Antibody Fv variants against a BrnT family toxin

The target is a bacterial BrnT family toxin: MKIEYAPDKAAANSSNHEGVTFEEAKQVLLDPYVLTREDVDADGEQRFVSLGMGDKGRILIVVWTLRGDFVRLISAWKANQPQKKRYEQQF

The starting Fv, numbered sequentially along each chain, is: VH: QVQLVQSGAEVKKPGASVKVSCKASGYAFLLSFFHWVRQAPGQGLEWMGRIAPLVGFTKYAPRLQDRVTMTRDTSTSTVYMELSSLRSEDTAVYYCARTFVGRSFYWGQGTTVTVSS VL: DVVMTQSPLSLPVTLGQPASISCKSSQSLLDSLGNNELNWFQQRPGQSPRRLIYEGSKRASGVPDRFSGSGSGTDFTLKISRVEAEDVGVYYCMQDFKRLLTFGQGTRLEIK

The predicted pose of the binder on its target:
């Protein structure tokens, strides 16, 4: 499966979300302990929300969708404290 | 609906290995986790481990980790469980089970593995 | 590891009467987001298991409303309000709070 994103949206995400890049966020989808839920409120498009470890050792929230055979990243940011704790509780 | 179709029954001698397949139908194979659970005759369910097909990452039950290997083939939407150094107490029905985004849990039909002397 | 303990292990029930099965975990299954990571499965004779309840109390799709789950933390209950003949089988609780999943021993439900 291919993971992709638009470069201009990646730059906007970094600016809007404390320097979290989509390259860091890709690693969340590769995390064997990722926790994913469907976003039932997505307007006309099925979206997924993943909680997991990025490649800089930070726990992130990553919003993504499926486009045919590809995963498309939409946004990413640092997990809040209850979200971090949920991820850590698995261990 | 989503279906999981497992390979057929196996009869093995002690010391051999067995490899059971589980073919998934429907969408979202790469989004799922696949679990293997076995059930010895008249006994309860025993979780063996899981595989995340997107990357192929696995987690095994500690009591089986030295003998179990789980793999996948993304081109055929198939996951595999291989158990080595078989003993008579490995005689069981082996189930694959699929979870999709944390809210579904579907089971295959089971594969009977008999380890006989 | 999280130990799951069910009671009773054998449950004879009169048709049309309620049934109740207890599951206790060796540690809390209530996560920091307020969800109980506890599942109930039904295995009818000769069949694969199917999930009845997830997150302690949420009914899976296609499961009749006579099945309900309750409890929180370490103590959980599966209830069948009126047992039907098709409810014969073995019921298992399972935790998915930790990365290592564990099942209870099972409760065999029979019509007496």
């Amino acid at each position: 499966m291919k993971i992709e994103y638009a470069p201009d949206k990646a730059a906007a995400n970094s600016s809007n979300h404390e320097g979290v890049t989509f390259e860091e966020a890709k690693q969340v989808l590769l995390d064997p302990y990722v926790l994913t839920r469907e976003d039932v409120d997505a307007d006309g498009e099925q979206r997924f929300v993943s909680l997991g470890m990025g490649d800089k050792g930070r726990i992130l929230i990553v919003v993504w969708t499926l486009r045919g055979d590809f995963v498309r990243l939409i946004s990413a940011w640092k997990a809040n404290q209850p979200q971090k704790k949920r991820y850590e509780q698995q261990f | 609906q989503v279906q999981l179709v497992q390979s057929g029954a196996e009869v093995k001698k002690p010391g051999a290995s067995v490899k059971v397949s589980c073919k998934a139908s429907g969408y979202a194979f790469l989004l799922s986790f696949f679990h293997w659970v076995r059930q010895a005759p008249g006994q309860g369910l025993e979780w063996m481990g899981r595989i995340a097909p997107l990357v192929g990452f696995t987690k095994y039950a500690p009591r089986l980790q030295d003998r179990v290997t789980m793999t996948r083939d993304t081109s055929t939407s198939t996951v595999y469980m291989e158990l080595s150094s078989l003993r008579s107490e490995d005689t069981a029905v082996y189930y694959c089970a699929r979870t999709f985004v944390g809210r579904s849990f579907y089971w295959g039909q089971g594969t009977t593995v008999t380890v006989s002397s | 590891d999280v130990v799951m303990t069910q009671s009773p292990l054998s449950l004879p029930v009169t048709l049309g009467q309620p049934a109740s099965i207890s599951c206790k975990s060796s540690q809390s299954l209530l996560d920091s987001l307020g969800n109980n990571e506890l599942n109930w499965f039904q295995q009818r004779p000769g069949q694969s298991p199917r999930r009845l309840i997830y997150e302690g109390s949420k009914r899976a799709s296609g499961v009749p409303d006579r099945f309900s789950g309750s409890g929180s933390g370490t103590d959980f209950t599966l209830k069948i309000s009126r047992v039907e003949a098709e409810d014969v089988g073995v019921y298992y609780c399972m935790q998915d709070f930790k990365r290592l999943l564990t099942f209870g021993q099972g409760t065999r439900l029979e019509i007496k």

Every structure and every effect on binding described here comes from computation rather than experiment.

Variant 1. The starting design is our first template, and the edit is H:glycine 102 to threonine, in CDR-H3 (H: and L: mark the binder's heavy and light chains, and target residues have no prefix). The glycine only grazes Thr36. The prediction flags this variant as probably indistinguishable from the template, which stays as it is. H:Thr102 makes a main-chain hydrogen bond with the backbone of Thr36, in a target strand. Next door, H:Val101 picks up Arg37 and Glu38, and H:Phe57 reaches Tyr33. These additions bring no clear benefit, and the contacts alone do not say why.

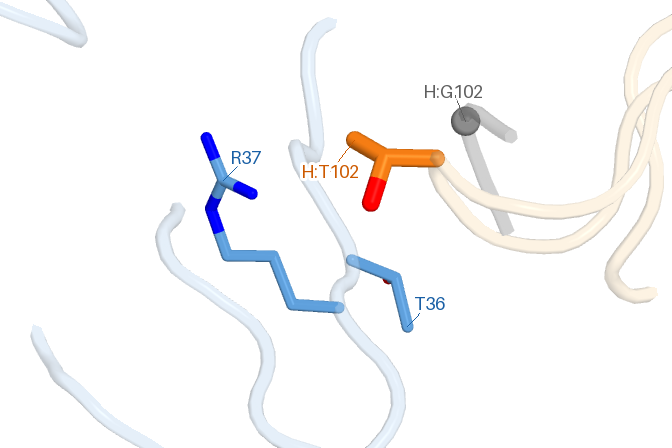
H:glycine 102 to threonine beside Thr36 and Arg37, with the old side chain in gray, the new one in orange and target residues in blue. These views use one predicted model apiece and draw its polar contacts as dashes; the text goes by what most predictions agree on, which may be fewer bonds.

Variant 2. In CDR-L1, the edit is L:aspartate 31 to asparagine. The aspartate lies against Arg86, on a target helix, and forms a salt bridge with it. This variant is predicted to engage the target far less strongly than the template does, and it is set aside. It cannot be placed reliably on the target, so there are no new contacts to read. Asparagine keeps nearly the same shape but has no charge, which suggests that the charge pairing with Arg86 is what matters here.

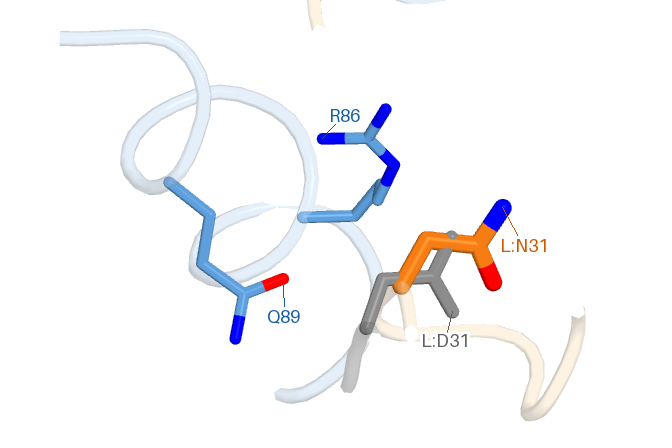
L:aspartate 31 to asparagine, with the variant laid onto the template's pose near Arg86 and Gln89.

Variant 3. Next is H:phenylalanine 57 to histidine, in CDR-H2, where the phenyl ring rests on Pro32 in a target loop. With the template as the baseline, the edit raises predicted affinity, and this variant becomes the template. The histidine keeps Pro32 and also contacts Tyr33, while L:Lys98 gains a hydrogen bond to the backbone of Phe91. A smaller, more polar ring may sit more comfortably beside the tyrosine, though the adjustment in the light chain could also contribute.

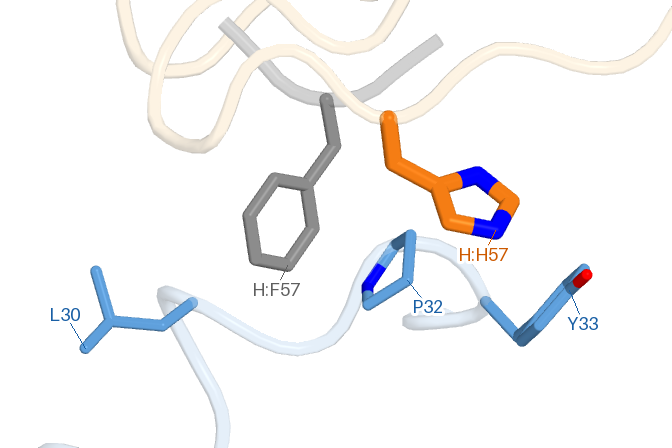
H:phenylalanine 57 to histidine, shown with the target's Leu30, Pro32 and Tyr33.

Variant 4. The edit is L:leucine 33 to phenylalanine, in CDR-L1. The leucine nestles against Pro82, Gln83 and Arg86 on the helix. By the model's reckoning, this variant is a far weaker binder than the template, so the leucine stays. No trustworthy pose emerges, and any explanation is therefore tentative. My reading is that a broad, rigid ring fits poorly into a spot that suits a branched aliphatic side chain.

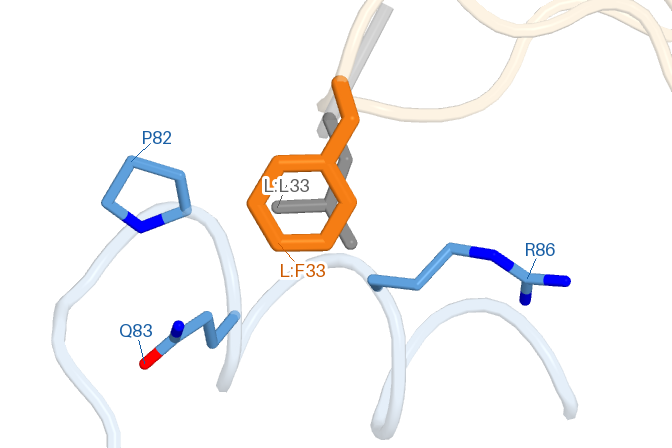
L:leucine 33 to phenylalanine, shown with Pro82, Gln83 and Arg86.

Variant 5. In CDR-L3, the edit is L:aspartate 96 to asparagine, at a residue that makes only glancing contact with Arg86. The computed result is probably indistinguishable from the template, and the edit is not kept. The asparagine is just as peripheral. Nearby, L:Arg99 gains packing against Phe91 but gives up its packing and hydrogen bond with Gln90. The same substitution is very costly at L:Asp31, so the value of an acid seems to depend on whether it actually pairs with the arginine.

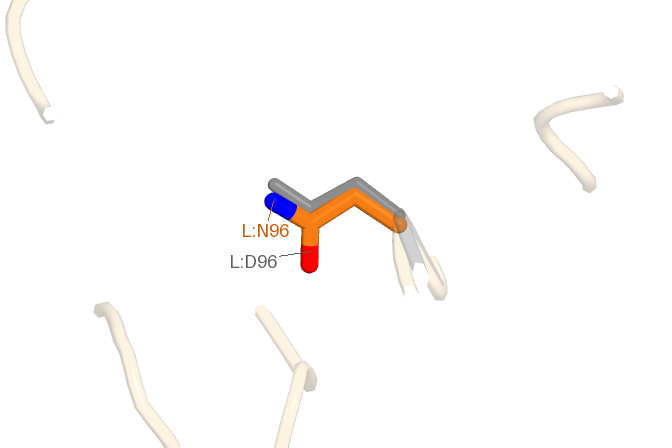
L:aspartate 96 to asparagine, with no target residue close enough to be drawn.

Variant 6. Further along that loop comes L:arginine 99 to isoleucine. The arginine leans on Tyr33 and Gln90 and hydrogen bonds to the latter. In the model, this variant engages the target far more strongly than the template does, and it takes over as the template. The isoleucine touches the same residues, and the hydrogen bond with Gln90 now runs backbone to backbone. Since the partners hardly change, the gain plausibly comes from the character of the side chain. A compact hydrophobic group can provide the packing without the cost of ordering and partly desolvating a long, charged one.

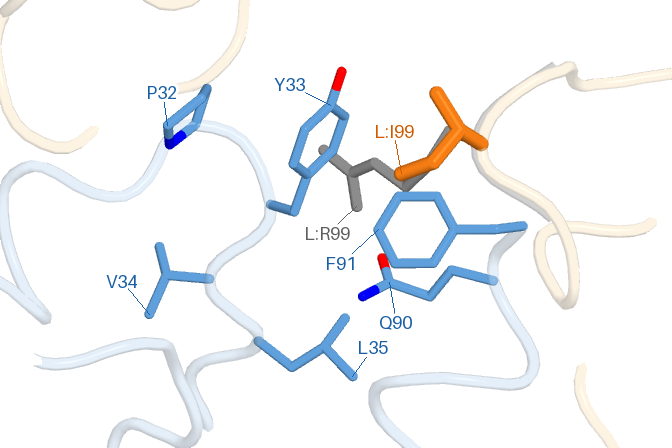
L:arginine 99 to isoleucine, among Pro32, Tyr33, Val34, Leu35, Gln90 and Phe91.

Variant 7. The edit is L:asparagine 35 to aspartate, at a CDR-L1 position with no consistent target contact. Relative to the template, it keeps predicted affinity at baseline and is not carried forward. The aspartate forms a salt bridge with Arg37, and L:Glu37 now packs and pairs with Arg86, while the backbone of L:Phe97 loses its hydrogen bond to that arginine. The gains and the loss may cancel, or a salt bridge at the rim may be worth little in competition with water.

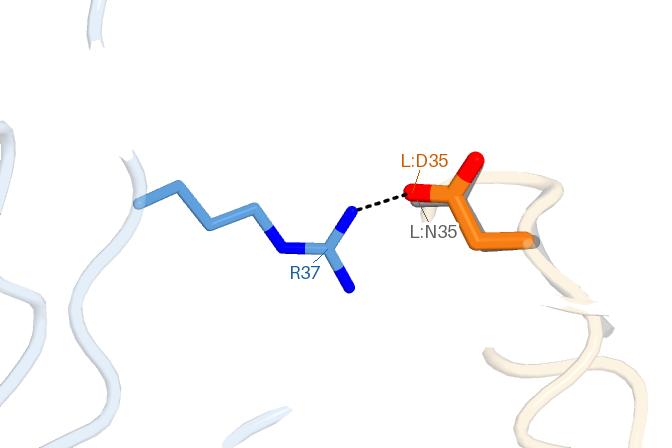
L:asparagine 35 to aspartate, shown with the target's Arg37.

Variant 8. Here the edit is L:leucine 33 to tyrosine, replacing the side chain that sits on Pro82, Gln83 and Arg86. The model rates this variant a far weaker binder than the template, and the leucine is retained. The tyrosine still reaches Gln83 and Arg86 but no longer meets Pro82. With phenylalanine also faring badly, the likely trouble is the size and flatness of the ring, and a hydroxyl does not rescue it.

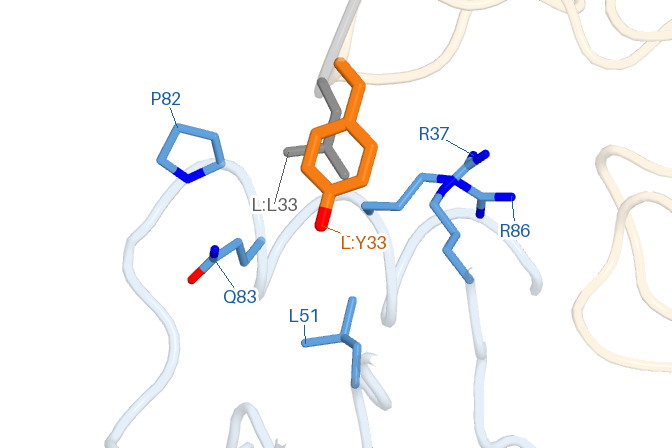
L:leucine 33 to tyrosine, shown with Arg37, Leu51, Pro82, Gln83 and Arg86.

Variant 9. In CDR-H1, the edit is H:phenylalanine 33 to methionine. The ring covers Pro32 and Val34 in the target loop. The prediction marks this variant as probably no different from the template, which keeps its phenylalanine. The methionine only brushes Pro32 and loses Val34. One might expect a penalty for that, and the contacts do not explain its absence. Perhaps this piece of packing contributes less than it appears to.

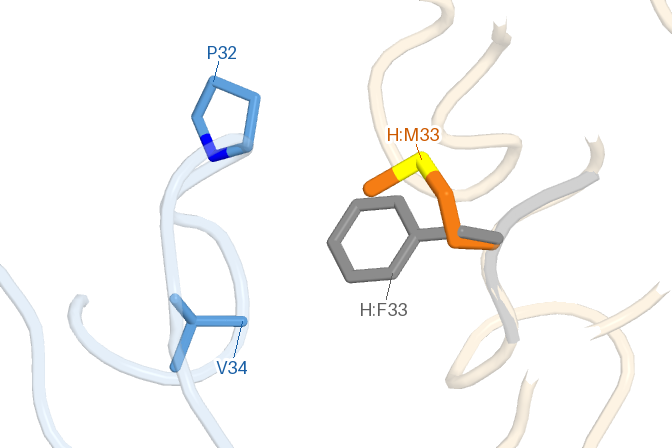
H:phenylalanine 33 to methionine, beside Pro32 and Val34.

Variant 10. The edit is L:asparagine 35 to glutamine, where the asparagine has no regular partner on the target. This variant is expected to engage the target about as strongly as the template does, so the template is unchanged. The glutamine finds no lasting contact either, although L:Glu37 gains packing and a salt bridge with Arg86. Lengthening the side chain by a methylene probably just leaves the amide in solvent.

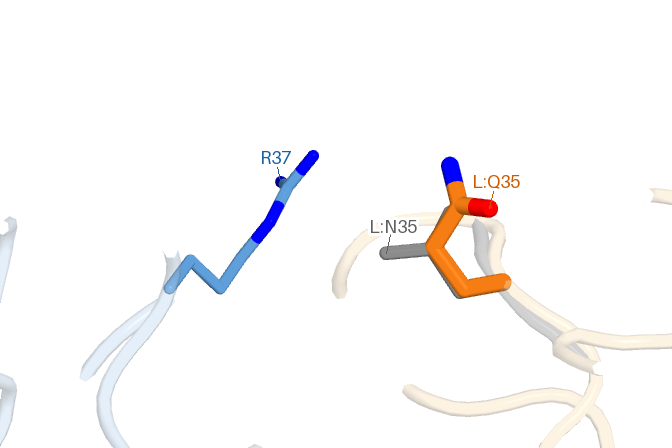
L:asparagine 35 to glutamine, shown with the target's Arg37.

Variant 11. Also in CDR-L1 is L:serine 32 to valine. The serine hydrogen bonds to the backbone of Pro82 and Arg86 and fits against Pro82 and Lys85, while its own backbone bonds to Gln89. Taking the template as the baseline, the edit lowers predicted affinity and is dropped. The valine contacts Pro82, Lys85, Arg86 and Gln89 and preserves the main-chain bond to Gln89, but it has no hydroxyl to offer the helix backbone. Elsewhere, L:Glu37 gains a salt bridge with Arg86, L:Phe97 loses its backbone bond to that residue, and H:Tyr27 comes away from Leu66. The extra packing apparently cannot make up for the serine's hydrogen bonds.

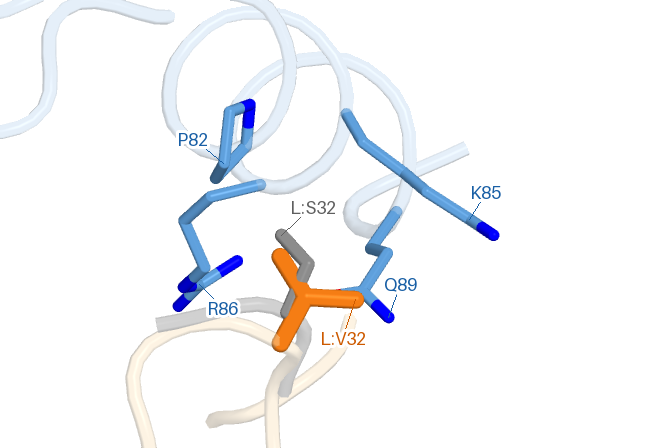
L:serine 32 to valine, shown with Pro82, Lys85, Arg86 and Gln89.

Variant 12. At the same position, the edit is L:serine 32 to leucine, replacing the residue that bonds to Pro82, Arg86 and Gln89 and touches Lys85. By the model's estimate, this variant is a far weaker binder than the template, and the serine stays. The leucine retains only packing against Pro82 and Lys85, and even the main-chain bond to Gln89 is gone. Both valine and leucine remove the hydroxyl, and the bulkier leucine probably also pushes the loop away from the helix, which would account for its larger penalty.

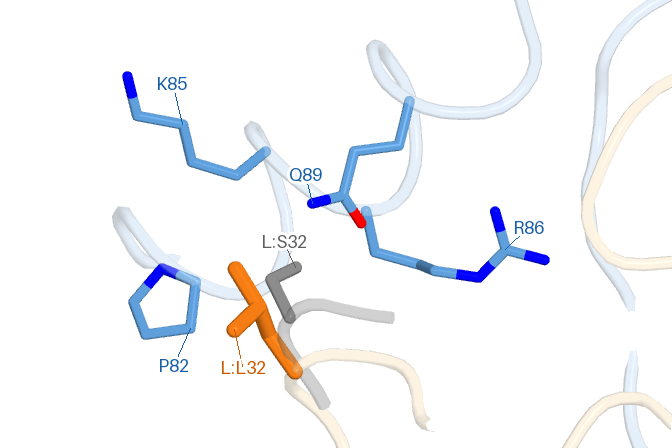
L:serine 32 to leucine, shown with Pro82, Lys85, Arg86 and Gln89.

Variant 13. In CDR-L3, the edit is L:phenylalanine 97 to tyrosine. The ring lies against Gln89, and the residue's backbone hydrogen bonds to Arg86. The calculation flags this variant as probably on a par with the template, and it is not adopted. The tyrosine preserves those interactions and adds a hydrogen bond to Gln89. That bond may simply replace one that the same groups would make with water, leaving little net change.

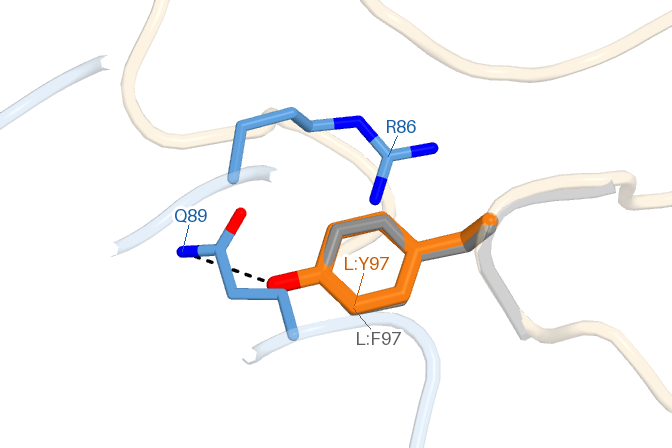
L:phenylalanine 97 to tyrosine, beside Arg86 and Gln89.

Variant 14. In CDR-H2, the edit is H:alanine 52 to tyrosine. The alanine touches Pro32. This variant is predicted to engage the target more strongly than the template does, and it becomes the new template. The tyrosine extends along Leu30, Asp31 and Pro32 and hydrogen bonds to the backbone of Leu29, where a target helix gives way to the loop. It seems to fill space that a methyl group leaves empty, with the ring supplying surface and the hydroxyl finding a main-chain partner.

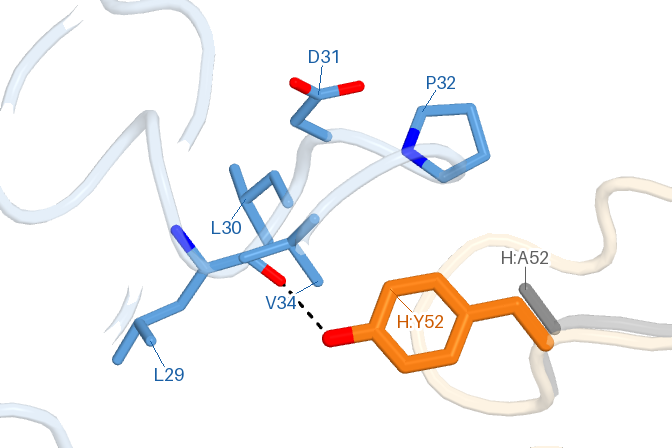
H:alanine 52 to tyrosine, shown with the target's Leu29, Leu30, Asp31, Pro32 and Val34.

Variant 15. The edit is L:asparagine 35 to tyrosine, replacing a CDR-L1 residue that makes no persistent contact. Against the template, it leaves predicted affinity at baseline and is not kept. The ring settles against Arg37, and L:Glu37 forms a salt bridge with Arg86. An acid, a longer amide and an aromatic ring all come out about level with asparagine, so this looks like a tolerant position at the edge of the site.

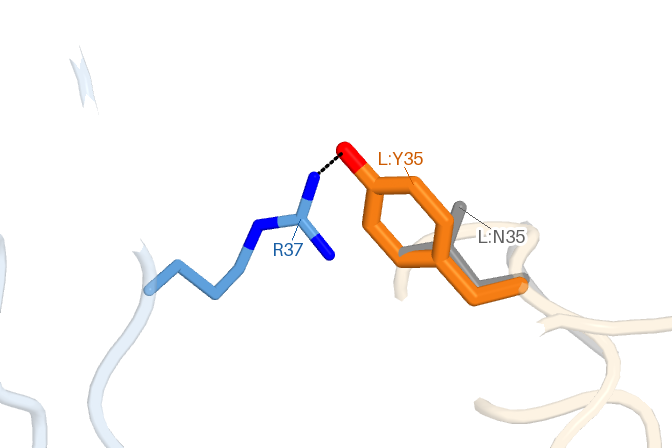
L:asparagine 35 to tyrosine, shown with the target's Arg37.

The best design overall is variant 14, which carries H:phenylalanine 57 to histidine, L:arginine 99 to isoleucine and H:alanine 52 to tyrosine. It is predicted to bind far better than the starting design, and its interface is modelled with confidence.

Its sequence is: VH: QVQLVQSGAEVKKPGASVKVSCKASGYAFLLSFFHWVRQAPGQGLEWMGRIYPLVGHTKYAPRLQDRVTMTRDTSTSTVYMELSSLRSEDTAVYYCARTFVGRSFYWGQGTTVTVSS VL: DVVMTQSPLSLPVTLGQPASISCKSSQSLLDSLGNNELNWFQQRPGQSPRRLIYEGSKRASGVPDRFSGSGSGTDFTLKISRVEAEDVGVYYCMQDFKILLTFGQGTRLEIK

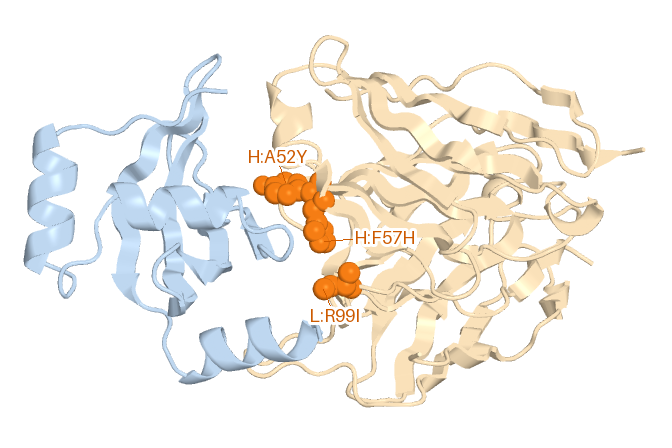
The whole final complex, with the target in pale blue, the binder in pale orange and the side chains that differ from the start as orange spheres.

Along the target's helical stretch from Pro82 to Gln90, the predictions favor a precise fit from CDR-L1. That means an acid, L:Asp31, to pair with Arg86, a small hydroxyl, L:Ser32, to reach the helix backbone, and a branched aliphatic side chain, L:Leu33, to cover Pro82, Gln83 and Arg86. In CDR-L3, they prefer the compact, hydrophobic L:Ile99 to arginine against Tyr33, Gln90 and Phe91. Along Leu29 to Tyr33, they favor rings with polar groups, H:Tyr52 and H:His57, which both pack and hydrogen bond in the final model. H:Leu31, H:Phe100 and H:Val101 between them cover a hydrophobic patch that includes Phe48, Trp64 and Leu66, although no variant tests them.

The changes to avoid, on these predictions, are neutralizing L:Asp31, replacing L:Ser32 with a larger nonpolar residue and putting an aromatic ring in place of L:Leu33. Little is expected from adding contacts with Arg37 or a hydroxyl on L:Phe97. The favored binder keeps the close CDR-L1 fit to the helix intact and matches its side chains to the surface around Pro32 and Tyr33.